Q: What is the target, and where does the binder sit?

A: It is a two-component system response regulator from Actinomycetes. The binder, a nanobody, sits against a largely helical surface and the strands and loops beside it. Every structure and binding effect described here is computed, not measured.

Q: The target sequence is: MEAVSRRAAARATPPPTVVEIGDVRIDIQARQVHAGDELIPLTSKEFDVLAVLAVRHGAAVSRQQLMDEVWGDAYLAISRSLDVHVAQLRAKLRRPGLLTTIRNFGYRLGG

The starting nanobody is: QVQLVESGGGSVQAGGSLRLSCAASGVIDSIKFMGWFRQAPGKQREFVAAIFVSDGGTYYADSVKGRFTITRDNAKNTMYLQMDSLKPEDTAVYYCNAEAEDEYPDDGSYWGQGTQVTVSS

Co-folded model of the target and the binder:
């Protein structure tokens, strides 16, 4: 029972999502990001923001969707936290053009 | 484009104060917030403080809350960081940052050249 359940769970686990944009590699399951050969340490919230964008790379993601998925829907005042986290991601990843601001809407990873 | 020029860095003993300035020029009507980041040798550039253009709201990193104050003079398009109760761990190059809402040829993130702050014990 347990051995069969463990194997079944492993096979039913969706494949790990790894998103690559240029030399930036985002491993959603491992919660790791590399820029080139360098592992970039992120806070949990920084990674959550990056992951929401990475699953939808190439598409604009609204501020509301980002805030809902990363911080939940309880507090619209956290909009400043989103913008600061994106600025922090830009500062840590040092890849101009990787994170794009979409005026009056949200953000996009890649392009 | 937005151009940012920092000033006010220097050396101070622990417990002292410094005030940084950042003047913004160019296409500044799209700026959402201005802020400060810092980078110590061998470390990642990290957020320090931000001030939002629309309502003057501020946001601080936990490590500086209560010691640093960010303000903005809208008429001069100049942002200030008052740094009090400085500690040796505040030693870093401080970068002025502006984040724009518009998608220009750049990614909407603008940086100054940096100003050195050194806090000795």
């Amino acid at each position: 029972m347990e051995a069969v359940s463990r194997r079944a769970a492993a096979r039913a686990t969706p494949p790990p999502t790894v998103v690559e944009i240029g030399d930036v590699r985002i491993d959603i399951q491992a919660r790791q990001v590399h820029a080139g050969d360098e592992l970039i340490p992120l806070t949990s919230k920084e990674f959550d923001v990056l992951a929401v964008l990475a699953v939808r790379h190439g598409a604009a993601v609204s501020r509301q969707q980002l805030m809902d998925e990363v911080w939940g829907d309880a507090y619209l005042a956290i909009s400043r936290s989103l913008d600061v986290h994106v600025a922090q991601l830009r500062a840590k990843l040092r890849r101009p053009g990787l994170l794009t601001t979409i005026r009056n809407f949200g953000y996009r990873l890649g392009g | 484009q937005v151009q940012l020029v920092e000033s006010g860095g220097g050396s101070v003993q622990a417990g002292g104060s410094l005030r940084l300035s950042c003047a913004a020029s160019g296409v500044i009507d799209s700026i959402k917030f201005m802020g400060w980041f810092r980078q110590a040798p061998g470390k990642q550039r990290e957020f320090v403080a931000a001030i939002f253009v629309s309502d003057g709201g501020t946001y601080y990193a936990d490590s500086v809350k209560g010691r640093f104050t960010i303000t903005r003079d809208n008429a001069k398009n100049t942002m200030y960081l008052q740094m009090d109760s400085l500690k040796p761990e505040d030693t870093a190059v401080y970068y002025c940052n502006a984040e724009a809402e518009d998608e220009y040829p750049d990614d909407g993130s603008y940086w100054g050249q940096g100003t050195q702050v050194t806090v000795s014990s």

How do they meet?

A: The target helix running through Arg80, Asp83, Val84, Ala87, Gln88, Arg90 and Ala91 meets all three binding loops, CDR1, CDR2 and CDR3, along with the nanobody's framework residues Phe37, Arg45, Phe47 and Trp111. Each variant is a mutation of the nanobody, compared with its parent, the best design so far.

Q: What happens on changing phenylalanine 52 to glutamate, in CDR2?

A: Predicted binding is weaker. The ring rests against target Arg80 and Asp83, and the variant has no reliable placement. Glutamate might pair with the arginine, but it probably loses packing and brings negative charge near the aspartate.

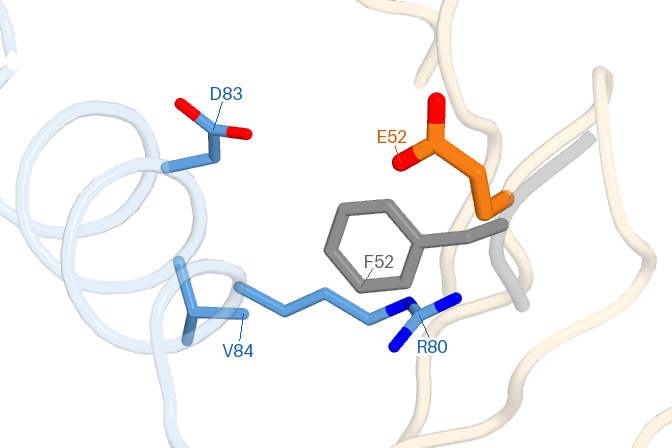
Phenylalanine 52 to glutamate, with the old side chain gray, the new one orange, and target Arg80, Asp83 and Val84 blue. Dashes in these pictures mark polar contacts in a single prediction; a bond that most other predictions lack is treated as absent in the text.

Q: And aspartate 107 to serine, in CDR3?

A: Predicted binding is reduced. Asp107 holds target Arg90 through a salt bridge and a backbone hydrogen bond. Serine cannot supply the charge, which may explain the loss, though how this variant sits is uncertain.

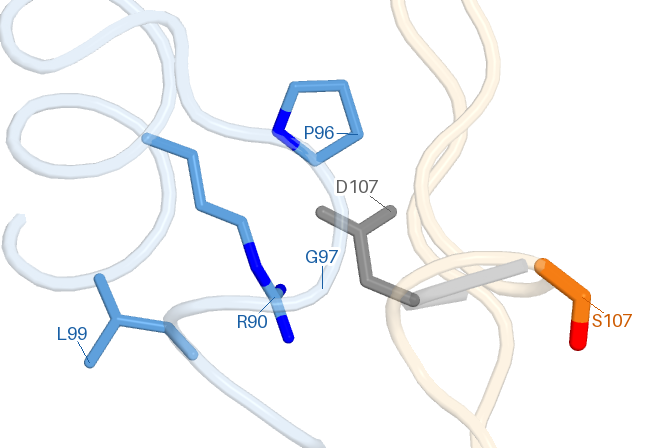
Aspartate 107 to serine, laid onto the parent's pose, with target Arg90, Pro96, Gly97 and Leu99.

Q: What about asparagine 97 to alanine, in the same loop?

A: The variant has weaker predicted binding and no clear docking position. Asn97 only grazes target Ala87, so its contacts do not explain the result.

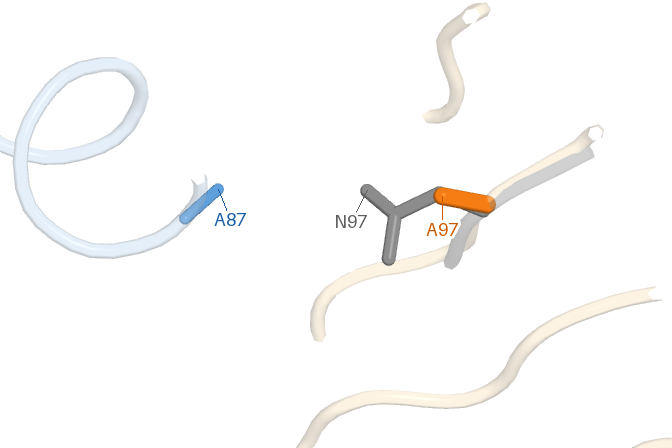
Asparagine 97 to alanine, beside target Ala87.

Q: In CDR1, what does phenylalanine 33 to methionine do?

A: Predicted binding is improved, and this variant becomes the parent. Phenylalanine lies against target Asp83, while methionine reaches Val84 too, perhaps because a flexible chain follows the helix more closely.

Other contacts shift. Binder Gln44 now meets target Lys92, and binder Ser54 forms a hydrogen bond with target Arg80. Binder Tyr59 trades its packing against target Ser81 and Val84 for Arg80, and binder Lys32 stops packing against target Asp83, though their salt bridge remains.

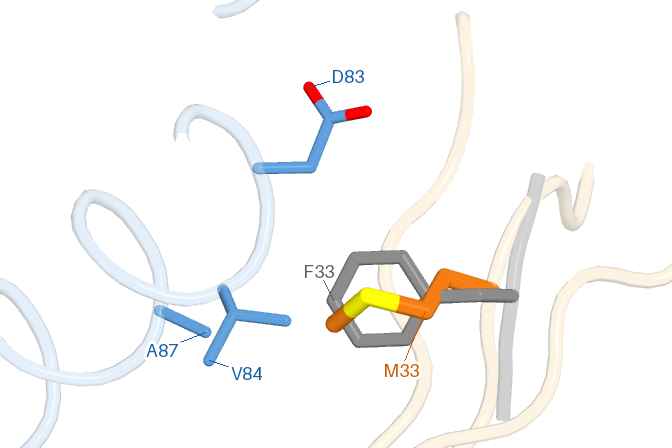
Phenylalanine 33 to methionine, with target Asp83, Val84 and Ala87.

Q: How does glutamate 99 to glycine fare, in CDR3?

A: Predicted binding is much weaker. Glu99 covers target Ala87 and forms a salt bridge with target Arg90. Glycine has no side chain for either job and may also loosen the loop. No dependable complex emerges.

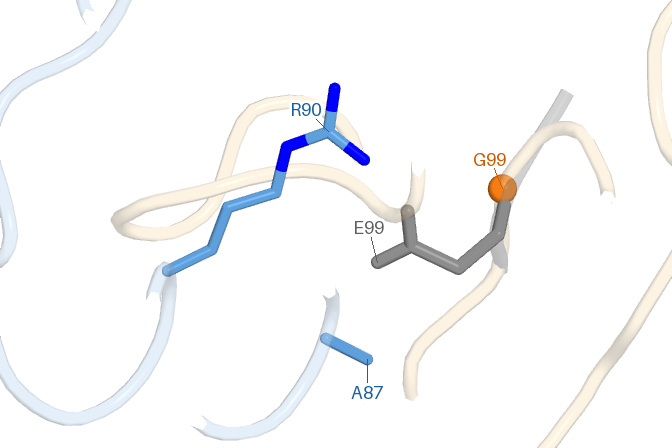
Glutamate 99 to glycine, laid onto the parent's pose, with target Ala87 and Arg90.

Q: Further along that loop, what of aspartate 102 to serine?

A: It reduces predicted binding. In this parent, Asp102 only brushes target Thr101 and Arg103, and serine keeps just the light touch on Thr101. Lost attraction to the arginine is possible, but such faint contacts explain little.

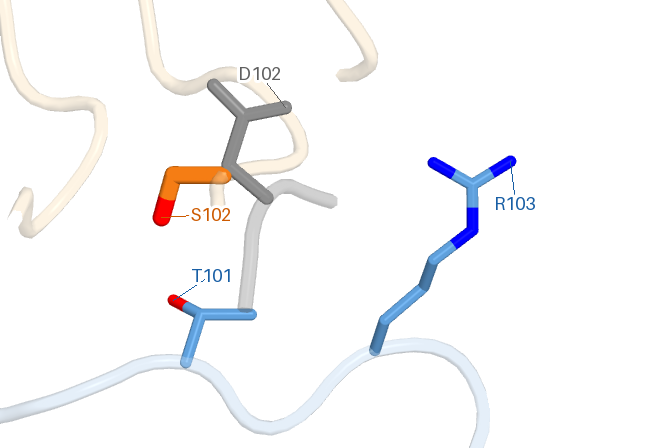
Aspartate 102 to serine, near target Thr101 and Arg103.

Q: What about reversing a charge in CDR1, lysine 32 to glutamate?

A: Predicted binding is about unchanged, so the parent stays. Lys32 has a salt bridge to target Asp83 and a hydrogen bond to target Tyr107, but lies near the target's positive Arg63. With glutamate the nanobody docks differently, and the new residue skims target Ser81, Val84 and His85. The two charges are therefore not compared in the same surroundings.

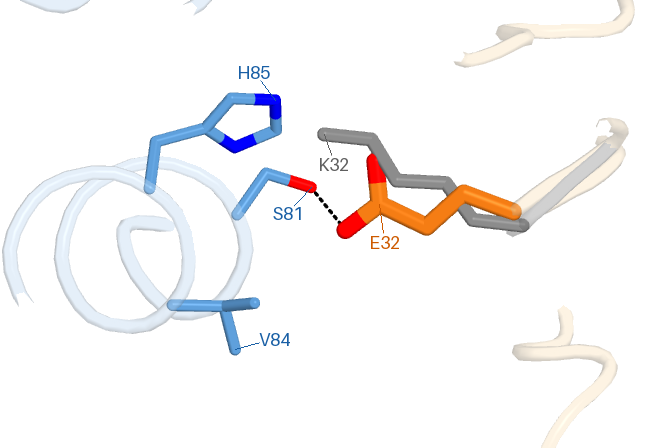
Lysine 32 to glutamate, with the parent laid onto the new pose, near target Ser81, Val84 and His85.

Q: And lysine 32 to alanine?

A: Here predicted binding is weaker, and the binding mode is unresolved. Alanine removes the like charge near target Arg63, but cannot make lysine's bonds to target Asp83 and Tyr107. It seems to offer too little in exchange.

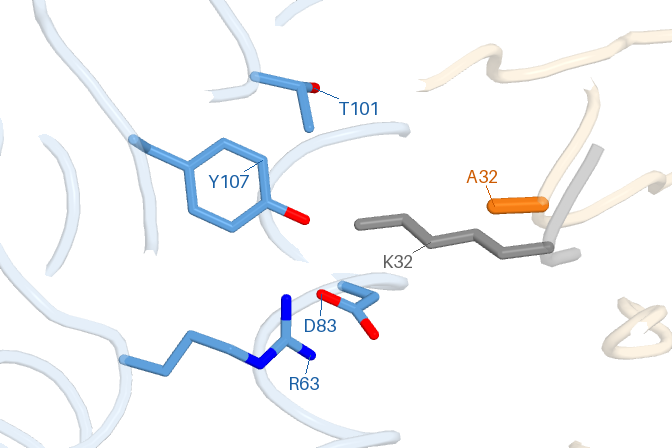
Lysine 32 to alanine, with target Arg63, Asp83, Thr101 and Tyr107.

Q: Next door, what does methionine 33 to serine give?

A: Predicted binding is greatly reduced, with no trustworthy fit to the target. A short polar side chain probably cannot replace methionine's packing across target Asp83 and Val84.

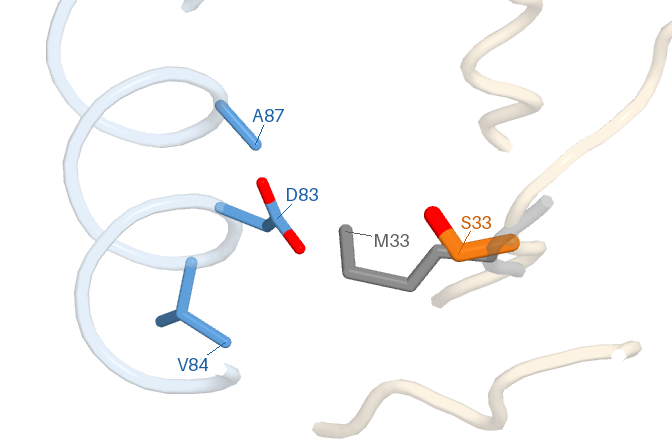
Methionine 33 to serine, with target Asp83, Val84 and Ala87.

Q: What is the effect of aspartate 106 to serine, in CDR3?

A: Predicted binding is essentially the same. Either residue makes only glancing contact with target Thr100. Binder Glu101 gains a hydrogen bond to the backbone of target Asn104, without evident benefit, and the mutation is not kept.

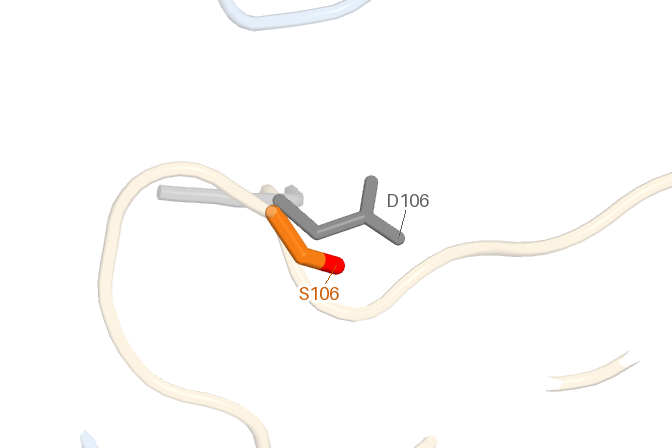
Aspartate 106 to serine, with no target residue close enough to be drawn.

Q: And tyrosine 59 to glutamate, in CDR2?

A: Predicted binding is stronger, so Glu59 joins Met33 in the parent. Tyrosine leans on target Arg80, whereas glutamate lies against both Arg80 and Val84. Binder Ser54 loses its hydrogen bond to that arginine. The wider packing may help, as may negative charge near Arg80, although no salt bridge from Glu59 is predicted.

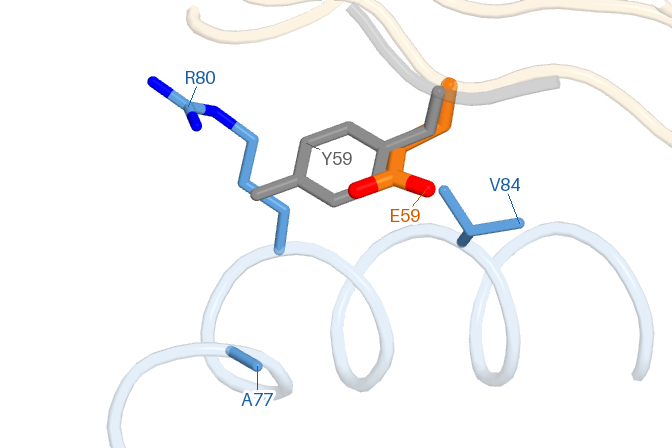
Tyrosine 59 to glutamate, with target Ala77, Arg80 and Val84.

Q: On that parent, how does methionine 33 to alanine do?

A: Its predicted binding is far weaker, and its position on the target is uncertain. Alanine is nonpolar but presumably too short to span target Asp83 and Val84. This suggests that serine's problem is more than polarity.

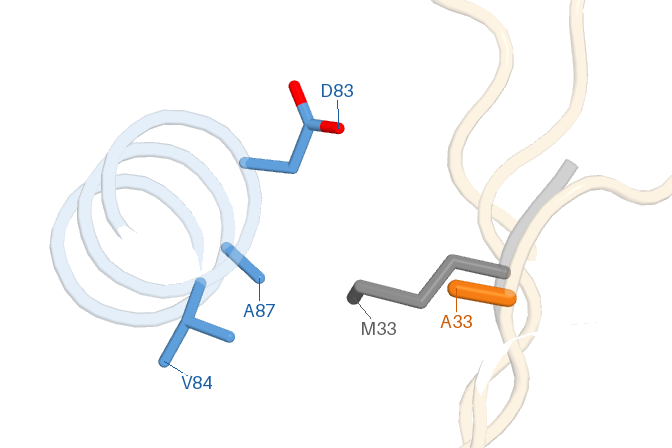
Methionine 33 to alanine, with target Asp83, Val84 and Ala87.

Q: What about glutamate 99 to tyrosine?

A: Predicted binding is sharply reduced, with no convincing arrangement of the complex. Tyrosine has bulk that might cover target Ala87, but no charge to pair with target Arg90. Taken with glycine, it points to a need for glutamate's charge, its size or both.

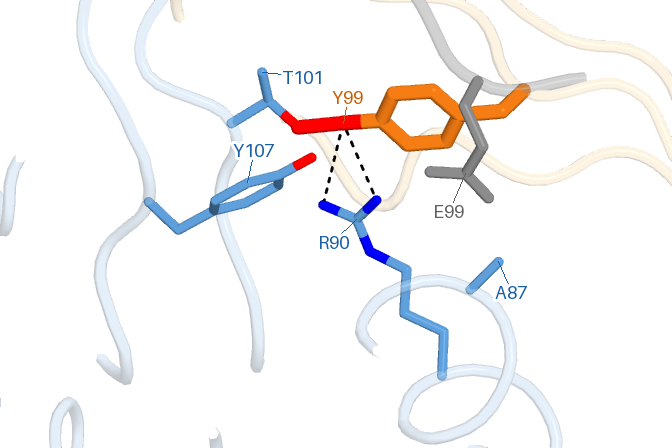
Glutamate 99 to tyrosine, with target Ala87, Arg90, Thr101 and Tyr107.

Q: And aspartate 107 to glutamate?

A: This mutation weakens predicted binding. In the current parent, Asp107 makes a backbone hydrogen bond to target Arg90, nestles against target Gly97 while bonding to its backbone, and pairs backbone to backbone with target Thr101. Glutamate retains only the Arg90 bond. The charge is the same, so the extra length probably spoils the fit.

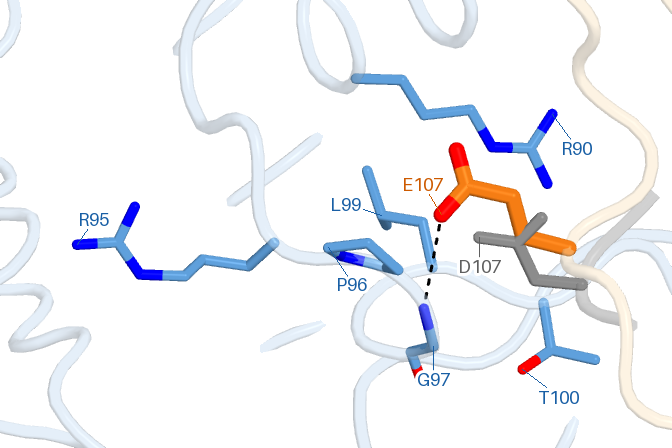
Aspartate 107 to glutamate, with target Arg90, Arg95, Pro96, Gly97, Leu99 and Thr100.

Q: What comes of phenylalanine 52 to tyrosine?

A: Predicted binding is reduced. Phe52 now contacts target Arg80, Asp83 and Val84. Tyrosine stays against Arg80 and adds a hydrogen bond to its backbone, but gives up the other two, and binder Glu59 also loses its packing against Val84. The new bond apparently does not repay the lost packing.

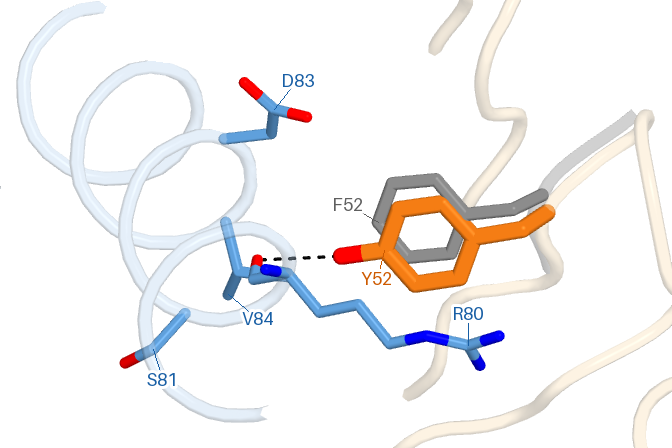
Phenylalanine 52 to tyrosine, with target Arg80, Ser81, Asp83 and Val84.

Q: How about methionine 33 to histidine?

A: Predicted binding is much weaker, and the nanobody cannot be placed with any certainty. Histidine has bulk, but its rigid, polar ring probably suits the surface of target Asp83 and Val84 less well than a pliable, nonpolar chain.

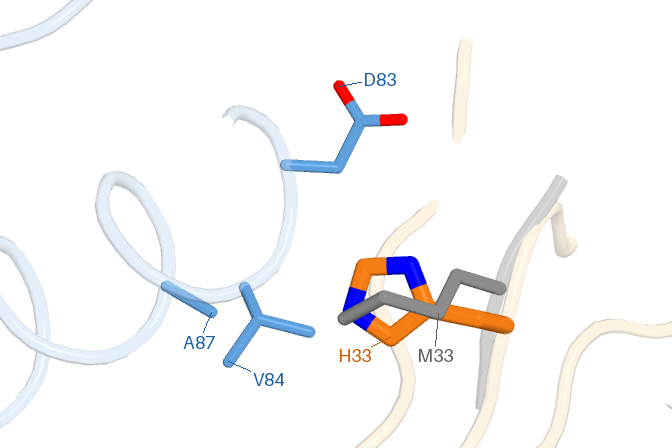
Methionine 33 to histidine, with target Asp83, Val84 and Ala87.

Q: And lysine 32 to phenylalanine?

A: Predicted binding is much stronger, making this the new parent. Lysine's bonds to target Asp83 and Tyr107 go, as does its like charge beside target Arg63, and the ring settles against Asp83. Since alanine also removes the charge yet weakens predicted binding in an earlier parent, the ring's packing probably matters.

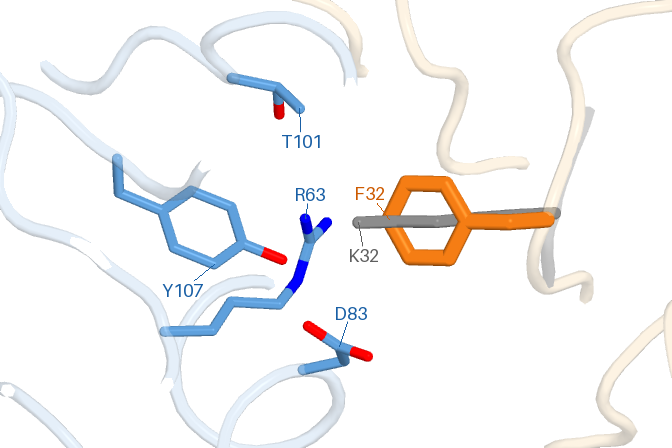
Lysine 32 to phenylalanine, with target Arg63, Asp83, Thr101 and Tyr107.

Q: What does aspartate 29 to serine do, also in CDR1?

A: It leaves predicted binding about unchanged and is not carried forward. Neither residue makes lasting contact with the target.

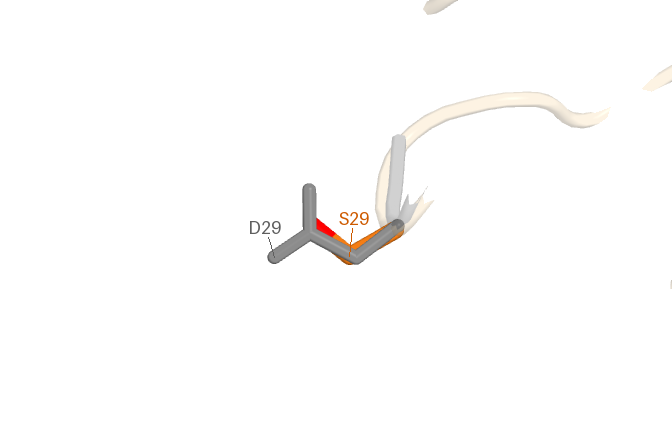
Aspartate 29 to serine, with no target residue close enough to be drawn.

Q: Which design is best overall?

A: The one combining lysine 32 to phenylalanine, phenylalanine 33 to methionine and tyrosine 59 to glutamate. Its predicted binding is much stronger than the starting nanobody's, and its interface is modelled with confidence.

Its sequence is: QVQLVESGGGSVQAGGSLRLSCAASGVIDSIFMMGWFRQAPGKQREFVAAIFVSDGGTEYADSVKGRFTITRDNAKNTMYLQMDSLKPEDTAVYYCNAEAEDEYPDDGSYWGQGTQVTVSS

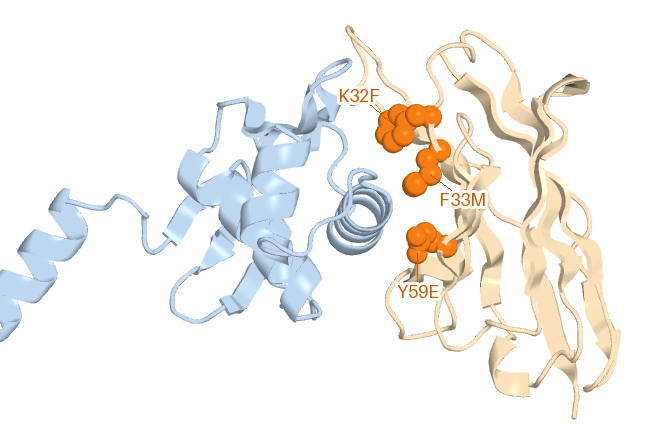
The whole final complex, with the target pale blue, the binder pale orange and the side chains that differ from the start as orange spheres.

Q: So what does this target want from a binder?

A: The predictions favor nonpolar packing around target Asp83 and Val84, from an aromatic ring at binder position 32, methionine at 33 and phenylalanine at 52. They favor acidic binder residues near the target's arginines: Asp55 and Glu59 by Arg80, Glu99 by Arg90, and the short Asp107 fitted against the target's Gly97 loop. Binder Glu101 pairs with target Arg63, and framework Phe37, Arg45, Phe47 and Trp111 cover the target helix from Val84 to Ala91, though these, like Asp55, are untested by mutation.

The predictions disfavor small or polar residues at binder position 33, alanine at 32 or 97, glutamate or tyrosine at 52, glycine or tyrosine at 99, serine at 102, and serine or glutamate at 107. Keeping a charge or adding a hydrogen bond does not appear to be enough when close packing is lost.